The starting design was a nanobody modelled against a hydrogenase maturation protease from Methanomicrobiales. Every structure and every effect on binding described here was predicted by computation, not measured. Residues are numbered sequentially along each chain, without an antibody numbering scheme.

Starting nanobody: QVQLVESGGGLVQAGGSLRLSCAASGNISNLYLAGWYRQTPGSQRELVATILAKNGRFAGNTNYVDSVKGRFTISGDNAKNTVYLQMSSLKPEDTAVYYCNLKFQDPDYDIDPQYWGQGTQVTVSS

Target protease: MKMLLGIGNTLRRDDGAGNYIAHRMKETDWTAVDCGTVPENFTSVVRRNHPALLVFVDASRMGLSPGEFRRVGKEEIEDVSIGTHSLPLSHLIDFLADAAEEILFIGIEPEIVADGEGLSESVVEGAERLIEMLKKERVFDIEQLSLTRR

Here is the predicted structure of the unmutated complex.
Amino acid sequence: MKMLLGIGNTLRRDDGAGNYIAHRMKETDWTAVDCGTVPENFTSVVRRNHPALLVFVDASRMGLSPGEFRRVGKEEIEDVSIGTHSLPLSHLIDFLADAAEEILFIGIEPEIVADGEGLSESVVEGAERLIEMLKKERVFDIEQLSLTRR
Amino acid sequence: QVQLVESGGGLVQAGGSLRLSCAASGNISNLYLAGWYRQTPGSQRELVATILAKNGRFAGNTNYVDSVKGRFTISGDNAKNTVYLQMSSLKPEDTAVYYCNLKFQDPDYDIDPQYWGQGTQVTVSS
Repeated sequence: MKMLLGIGNTLRRDDGAGNYIAHRMKETDWTAVDCGTVPENFTSVVRRNHPALLVFVDASRMGLSPGEFRRVGKEEIEDVSIGTHSLPLSHLIDFLADAAEEILFIGIEPEIVADGEGLSESVVEGAERLIEMLKKERVFDIEQLSLTRR
Repeated sequence: QVQLVESGGGLVQAGGSLRLSCAASGNISNLYLAGWYRQTPGSQRELVATILAKNGRFAGNTNYVDSVKGRFTISGDNAKNTVYLQMSSLKPEDTAVYYCNLKFQDPDYDIDPQYWGQGTQVTVSS
């Protein structure tokens, strides 16, 4: 069974990308949840479903062209994160490690993060490409982010 | 059902220290996250600190908002089912009502149940 948690704030333009993807994935064989900005409140539903694959999706500043998406290693998630959460997502992933067989985080690069609703065109196009890869179970074909840190 | 009793607030001069306590009653075996939040009039509650729990026991993984790092310490006493916030080097900007929050795993819920205390006032004078 495949589960997706979309993270974001629909009132901050492209920071709503995860919410958008979660809603689009509800018409598929994935169990998709729109977590808003509080993914830490959805641990019981993950444990109840015990997914073989758990995917988190969030807008991430990765230094890429808008709409690009990458798999992000657990230890780099906070480095590309937008906003503040009560529990760092890396800690939540560790807490859920026994609730799923495989856990992945996918970041999608925003174009604009500002007050307002609606995704930019580039992020919609990128989100739709990601949705198609998820539907075809090609999540492991998604490129891993390589960060240059100094 | 779980009940929370907060204590330890009060009036303190800048640079001083306070220790807040949040004592939980009832069965906390499914507790996974405890935290302190604060609120000033006209603002939303904001995160101060959290600590992870496993099987109702505090695990030591902590998180802090940047404005309190190095000054505040969250901890738990498993024998007393109590979460503490040790506040040091207090500033007038720390003046707020402080709330304890506990989050529980419950397989009957999609959104994890949580409980809030009634709040304790902290006032830091200049």

The nanobody's CDR3 lay along the target's helical stretch from E40 to R48. There the binder's D112 made a cluster of hydrogen bonds, its K103 met target E40 and N41, and its D110 formed a salt bridge with target R48. Framework and CDR2 residues held the target loop from S86 to P88, while CDR1 touched both regions and the target's F95.

## Trial 1: Three CDR3 positions

The first trial made Q105→E/Y109→D/D112→H in the binder. Q105 had rested on the target's F95, the backbone of Y109 had bonded to its R48, and D112 had hydrogen-bonded to its N41, T43 and S44.

The combination was predicted to impair binding severely, and no reliable pose emerged. A histidine ring may fit poorly where a compact carboxylate gathered several hydrogen bonds, but the three effects could not be separated.

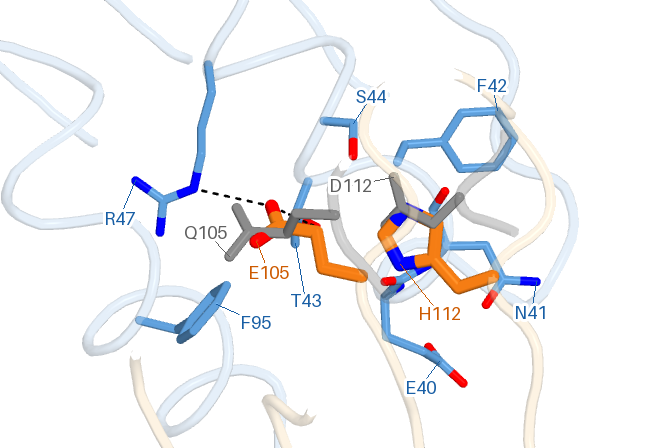
Binder substitutions D112→H and Q105→E beside target N41, T43, S44 and F95, with old side chains gray, new ones orange and target residues blue. Only one of the repeated predictions is pictured each time, with dashes for its possible hydrogen bonds; the text counts only contacts that most of the models share.

## Trial 2: CDR1 and CDR3

In L33→D/P107→Y/D112→S, the binder exchanged a leucine packed against target L87, a proline whose backbone bonded to target R48, and again the hydrogen-bonding aspartate.

This variant ranked far below the starting design and could not be placed with confidence. A charge beside the target's leucine could be costly, and serine may be too short to replace the bonds of D112, though neither change was tested alone.

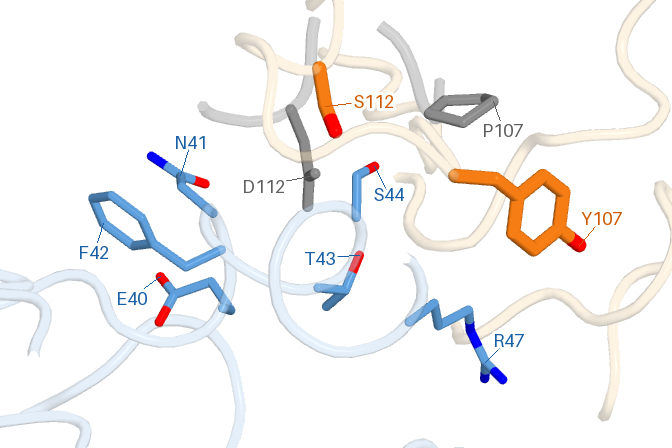
D112→S and P107→Y near target N41, T43, S44 and R47, with the variant laid onto the earlier design's pose.

## Trial 3: Position 107

P107→L was tried by itself. The binder's proline had engaged target R48 through its backbone.

Predicted binding was essentially unchanged, and the starting design stayed in place. Leucine kept the backbone bond and added packing against target S44 and R47, but that extra contact brought no evident gain.

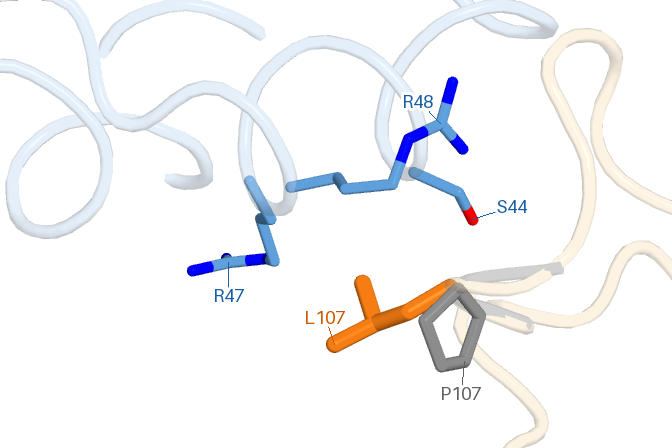
P107→L beside target S44, R47 and R48.

## Trial 4: CDR2 and CDR3

N55→G/Q105→E/P107→L combined a binder position that had no lasting target contact with the glutamine on target F95 and the proline bonded to target R48.

Together they were predicted to improve binding, and this became the best design so far. The binder's E105 formed a salt bridge with target R47 and a hydrogen bond to T43, while packing against both and against F95. G55 made no steady contact, and L107 had been neutral alone. The glutamate was therefore the likeliest source of the gain, although an indirect effect of the glycine remained possible.

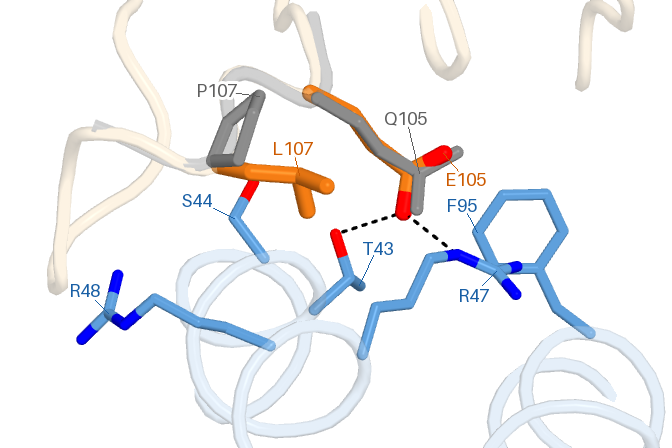
Q105→E and P107→L among target T43, S44, R47, R48 and F95.

## Trial 5: Shorter CDR3 side chains

E105→D/D112→A/Q114→N shortened the binder's partner for target R47, its hydrogen-bonding residue at target T43 and S44, and a glutamine that only grazed target N41.

The set was expected to hurt badly, and it yielded no dependable pose. Alanine cannot form side-chain hydrogen bonds and aspartate has less reach than glutamate, so either or both could have been responsible.

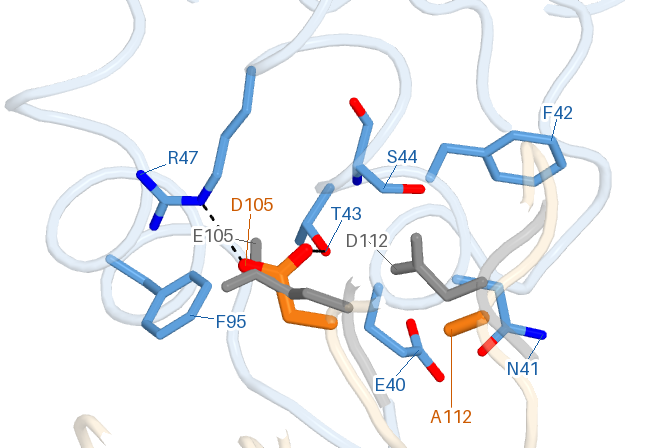
E105→D and D112→A near target N41, T43, S44, R47 and F95.

## Trial 6: Position 32

Y32→F removed a single hydroxyl from CDR1. The tyrosine had packed against the target's T43 and F95 and hydrogen-bonded to the backbone of its E40.

The variant ranked higher and was carried forward. Phenylalanine kept both packing contacts without the hydrogen bond. A partly buried hydroxyl must repay the cost of leaving water, and this one perhaps did not, leaving the ring as the useful part.

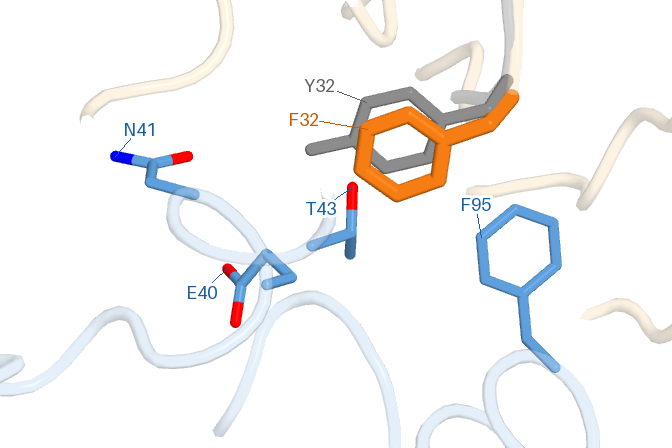
Y32→F beside target E40, T43 and F95.

## Trial 7: Positions 32, 103 and 107

Next came F32→A/K103→L/L107→S. The binder's F32 had lain against target T43 and F95, K103 had paired with target E40 and bonded to N41, and L107 had touched target S44 and R48.

A large loss of binding was predicted, with no trustworthy pose. Removing an aromatic ring and a salt bridge together plausibly cost too much, but no single substitution could be blamed.

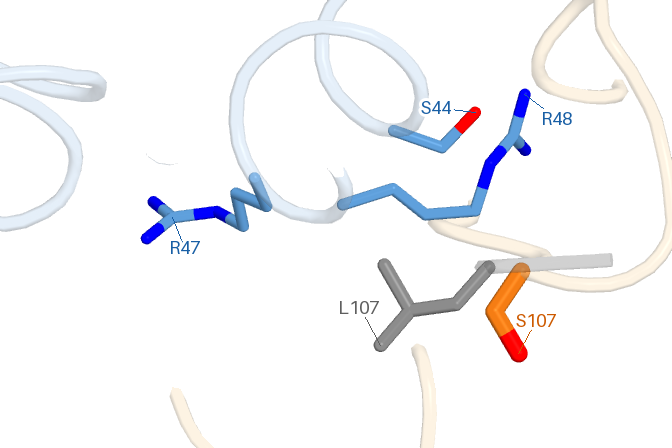
L107→S near target S44, R47 and R48.

## Trial 8: Position 52

L52→S put a small polar residue in CDR2, where leucine had packed against the target's L87.

The substitution was expected to hurt and was not kept. Serine had no steady contact, and the binder's Y37 and T50 also lost their hydrogen bonds to target S86. The leucine's nonpolar bulk probably helped seat this whole side of the interface.

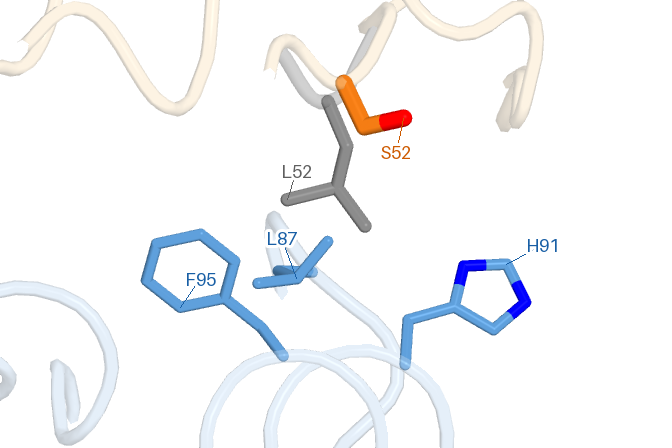
L52→S facing target L87, H91 and F95.

## Trial 9: Leucine at 105

E105→L replaced the binder glutamate that paired with target R47, bonded to T43 and lay against F95.

It ranked far lower than the best design so far. Leucine still packed against all three target residues, but the salt bridge and hydrogen bond were gone. The binder's D112 gained a bond to the backbone of target F42, while several contacts with target S86 and L87 disappeared. Packing alone apparently could not satisfy this partly polar site.

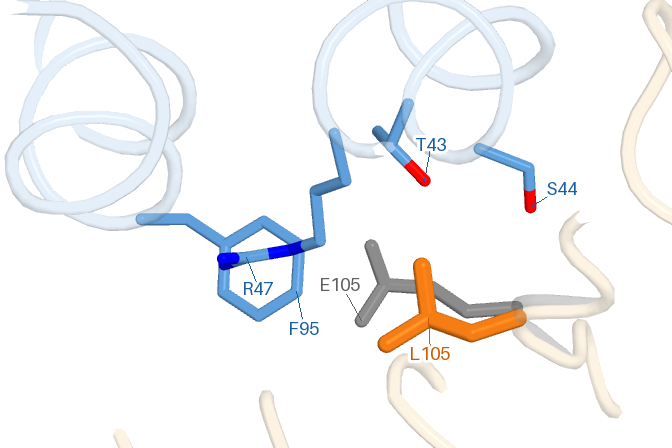
E105→L among target T43, R47 and F95.

## Trial 10: Around CDR2

Before T50→H/A53→L/K54→N, the binder's T50 had bonded to the backbone of target S86, A53 had brushed target F95, and K54 had formed a salt bridge with target D98.

The trio was predicted to improve binding and became the best design so far. H50 packed against target S86 and L87, L53 still only brushed F95, and N54 had no persistent partner. The binder's L33 shifted from target L87 to E40, and its Y37 lost the bond to S86. With several polar contacts gone, the interface offered no clear explanation for the gain.

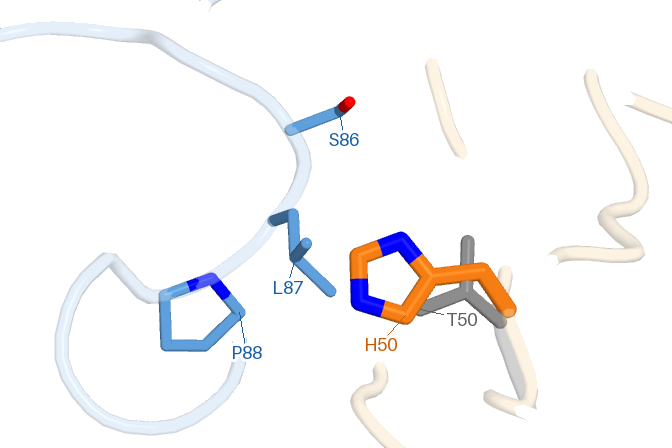
T50→H against target S86, L87 and P88.

## Trial 11: Positions 108, 109 and 111

D108→L/Y109→T/I111→F altered the middle of CDR3. D108 had been at the fringe of target R48, Y109 had bonded to it through the backbone, and I111 had packed on target F42.

This design ranked lower and was set aside. The backbone bond survived, F111 touched target N41 as well as F42, and the binder's K103 and D110 gained packing. Those contacts did not explain the decline, though losing a negative charge near the target's arginine may have contributed.

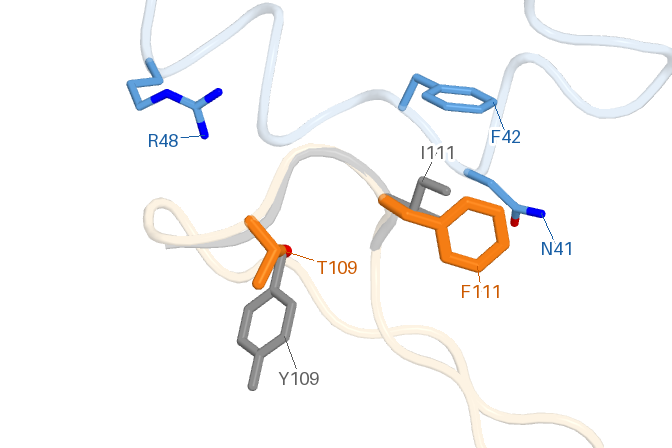
Y109→T and I111→F beside target N41, F42 and R48.

## Trial 12: Positions 50, 53 and 112

H50→T/L53→K/D112→N restored the binder's original threonine where histidine had packed on target S86 and L87. It also changed the leucine at the edge of target F95 and the aspartate bonded to target N41, T43 and S44.

The combination was expected to help, and all three substitutions were carried forward. T50 regained its bond to target S86, and K53 remained peripheral. N112 kept hydrogen bonds to target N41, T43 and S44 and added one to the backbone of E40. The binder's K103 formed a salt bridge with target E40 and its N63 bonded to the backbone of H85, although a few packing contacts were lost.

Asparagine is about the size of aspartate but can donate hydrogen bonds as well as accept them, and it brings no negative charge near target E40. That may have suited the site, but its contribution was not isolated.

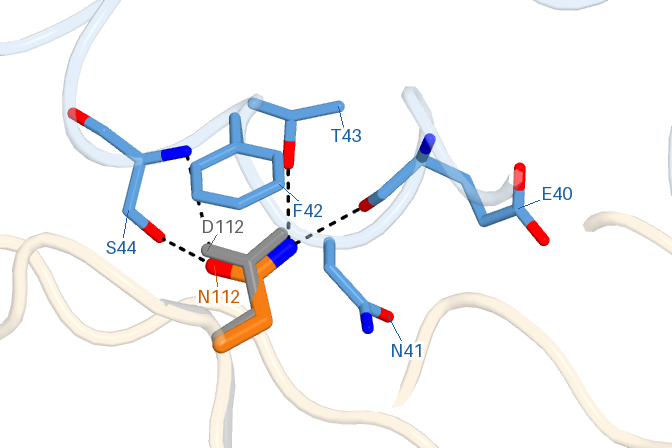
D112→N among target E40, N41, T43 and S44.

## Trial 13: Aspartate at 105

E105→D kept the charge and removed one methylene. The binder's glutamate had bonded to target T43, paired with R47, and packed against R47 and F95.

Binding was predicted to be greatly impaired. Aspartate retained the salt bridge, the T43 bond and the F95 contact, and even added a bond to the backbone of target S44. However, it no longer packed along R47, and the binder's L52 lost target H91, while other contacts formed elsewhere. The shorter side chain may have reached its partners only by shifting the fit. Together with the leucine result, this suggested that both the carboxylate and its reach mattered.

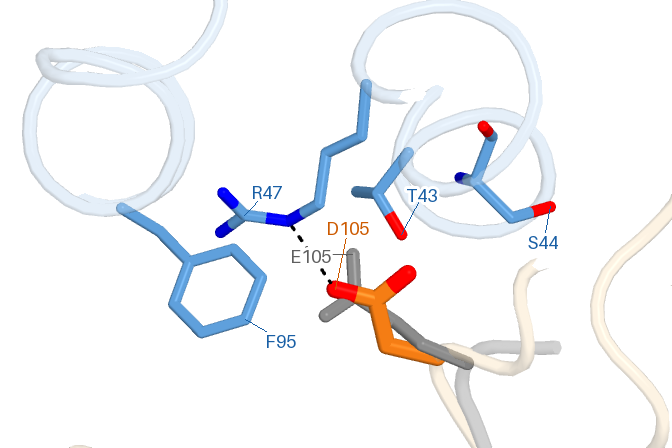
E105→D among target T43, S44, R47 and F95.

## Trial 14: Position 109

Y109→F removed the hydroxyl from a binder residue that met target R48 through its backbone.

The two designs ranked about level, so tyrosine stayed. The backbone bond persisted, and the hydroxyl, which had no target partner, seemed to matter little.

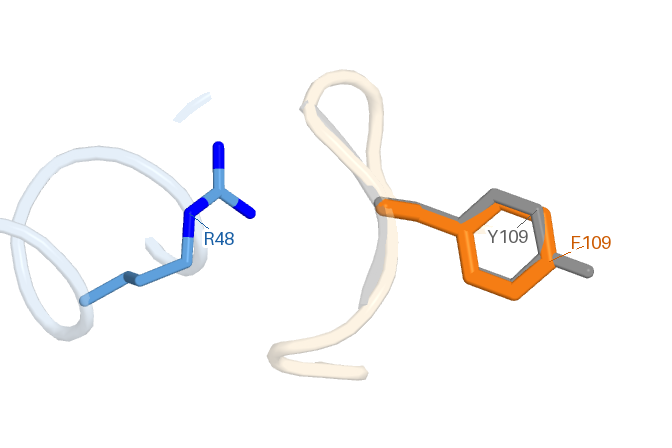
Y109→F beside target R48.

## Trial 15: Changes of charge

L52→E/D106→R/D110→L changed the charge at three binder positions. L52 had by now packed against target L87, H91 and F95, the backbone of D106 had bonded to target S44, and D110 had paired with target R48.

The variant ranked much lower and had no well-defined pose. It put an acid against a largely nonpolar patch, added a positive charge near the target's arginines and removed the partner of R48. Any of these could have contributed.

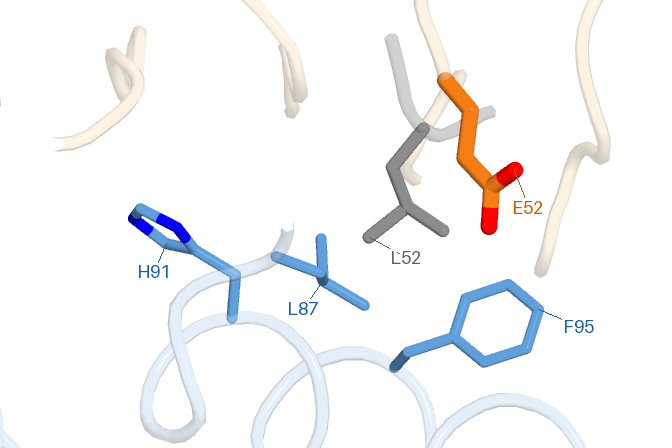
L52→E facing target L87, H91 and F95.

## What the predictions favor

The best design overall came from trial 12. It carried Y32→F/A53→K/K54→N/N55→G/Q105→E/P107→L/D112→N, ranked far above the start and had a confidently predicted interface.

Final nanobody: QVQLVESGGGLVQAGGSLRLSCAASGNISNLFLAGWYRQTPGSQRELVATILKNGGRFAGNTNYVDSVKGRFTISGDNAKNTVYLQMSSLKPEDTAVYYCNLKFEDLDYDINPQYWGQGTQVTVSS

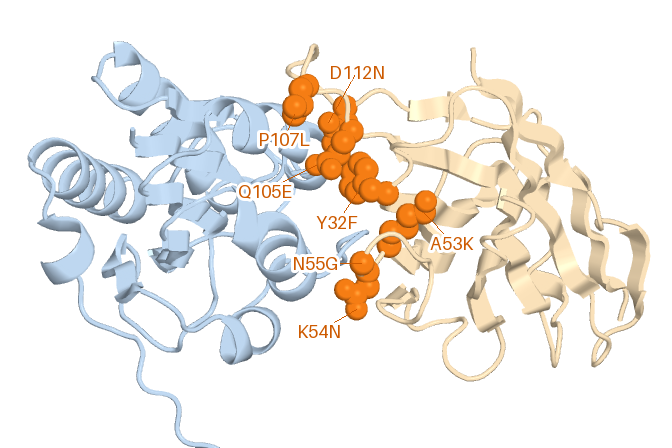
The final complex, with the target pale blue, the binder pale orange and side chains that differ from the start as orange spheres.

The predictions most clearly favored glutamate at binder position 105, pairing with target R47 and bonding to T43 while lying against F95. They also favored nonpolar packing on the target's L87, H91 and F95 patch, with leucine over serine at binder position 52 and phenylalanine over tyrosine at 32.

On less direct evidence, they favored a compact hydrogen-bonding residue, asparagine or aspartate, at binder position 112 against target N41, T43 and S44. The best design also matched target E40 with K103 and target R48 with D110, and held the S86 loop with T50 and N63. Binder positions 107 and 109 bonded through their backbones and tolerated the single substitutions tried.

The changes to avoid were shortening the binder's E105, making it nonpolar, or making L52 small and polar. Histidine, serine or alanine at 112, and removal of the charge at 103 or 110, also warranted caution, although each appeared only in combinations predicted to impair binding severely.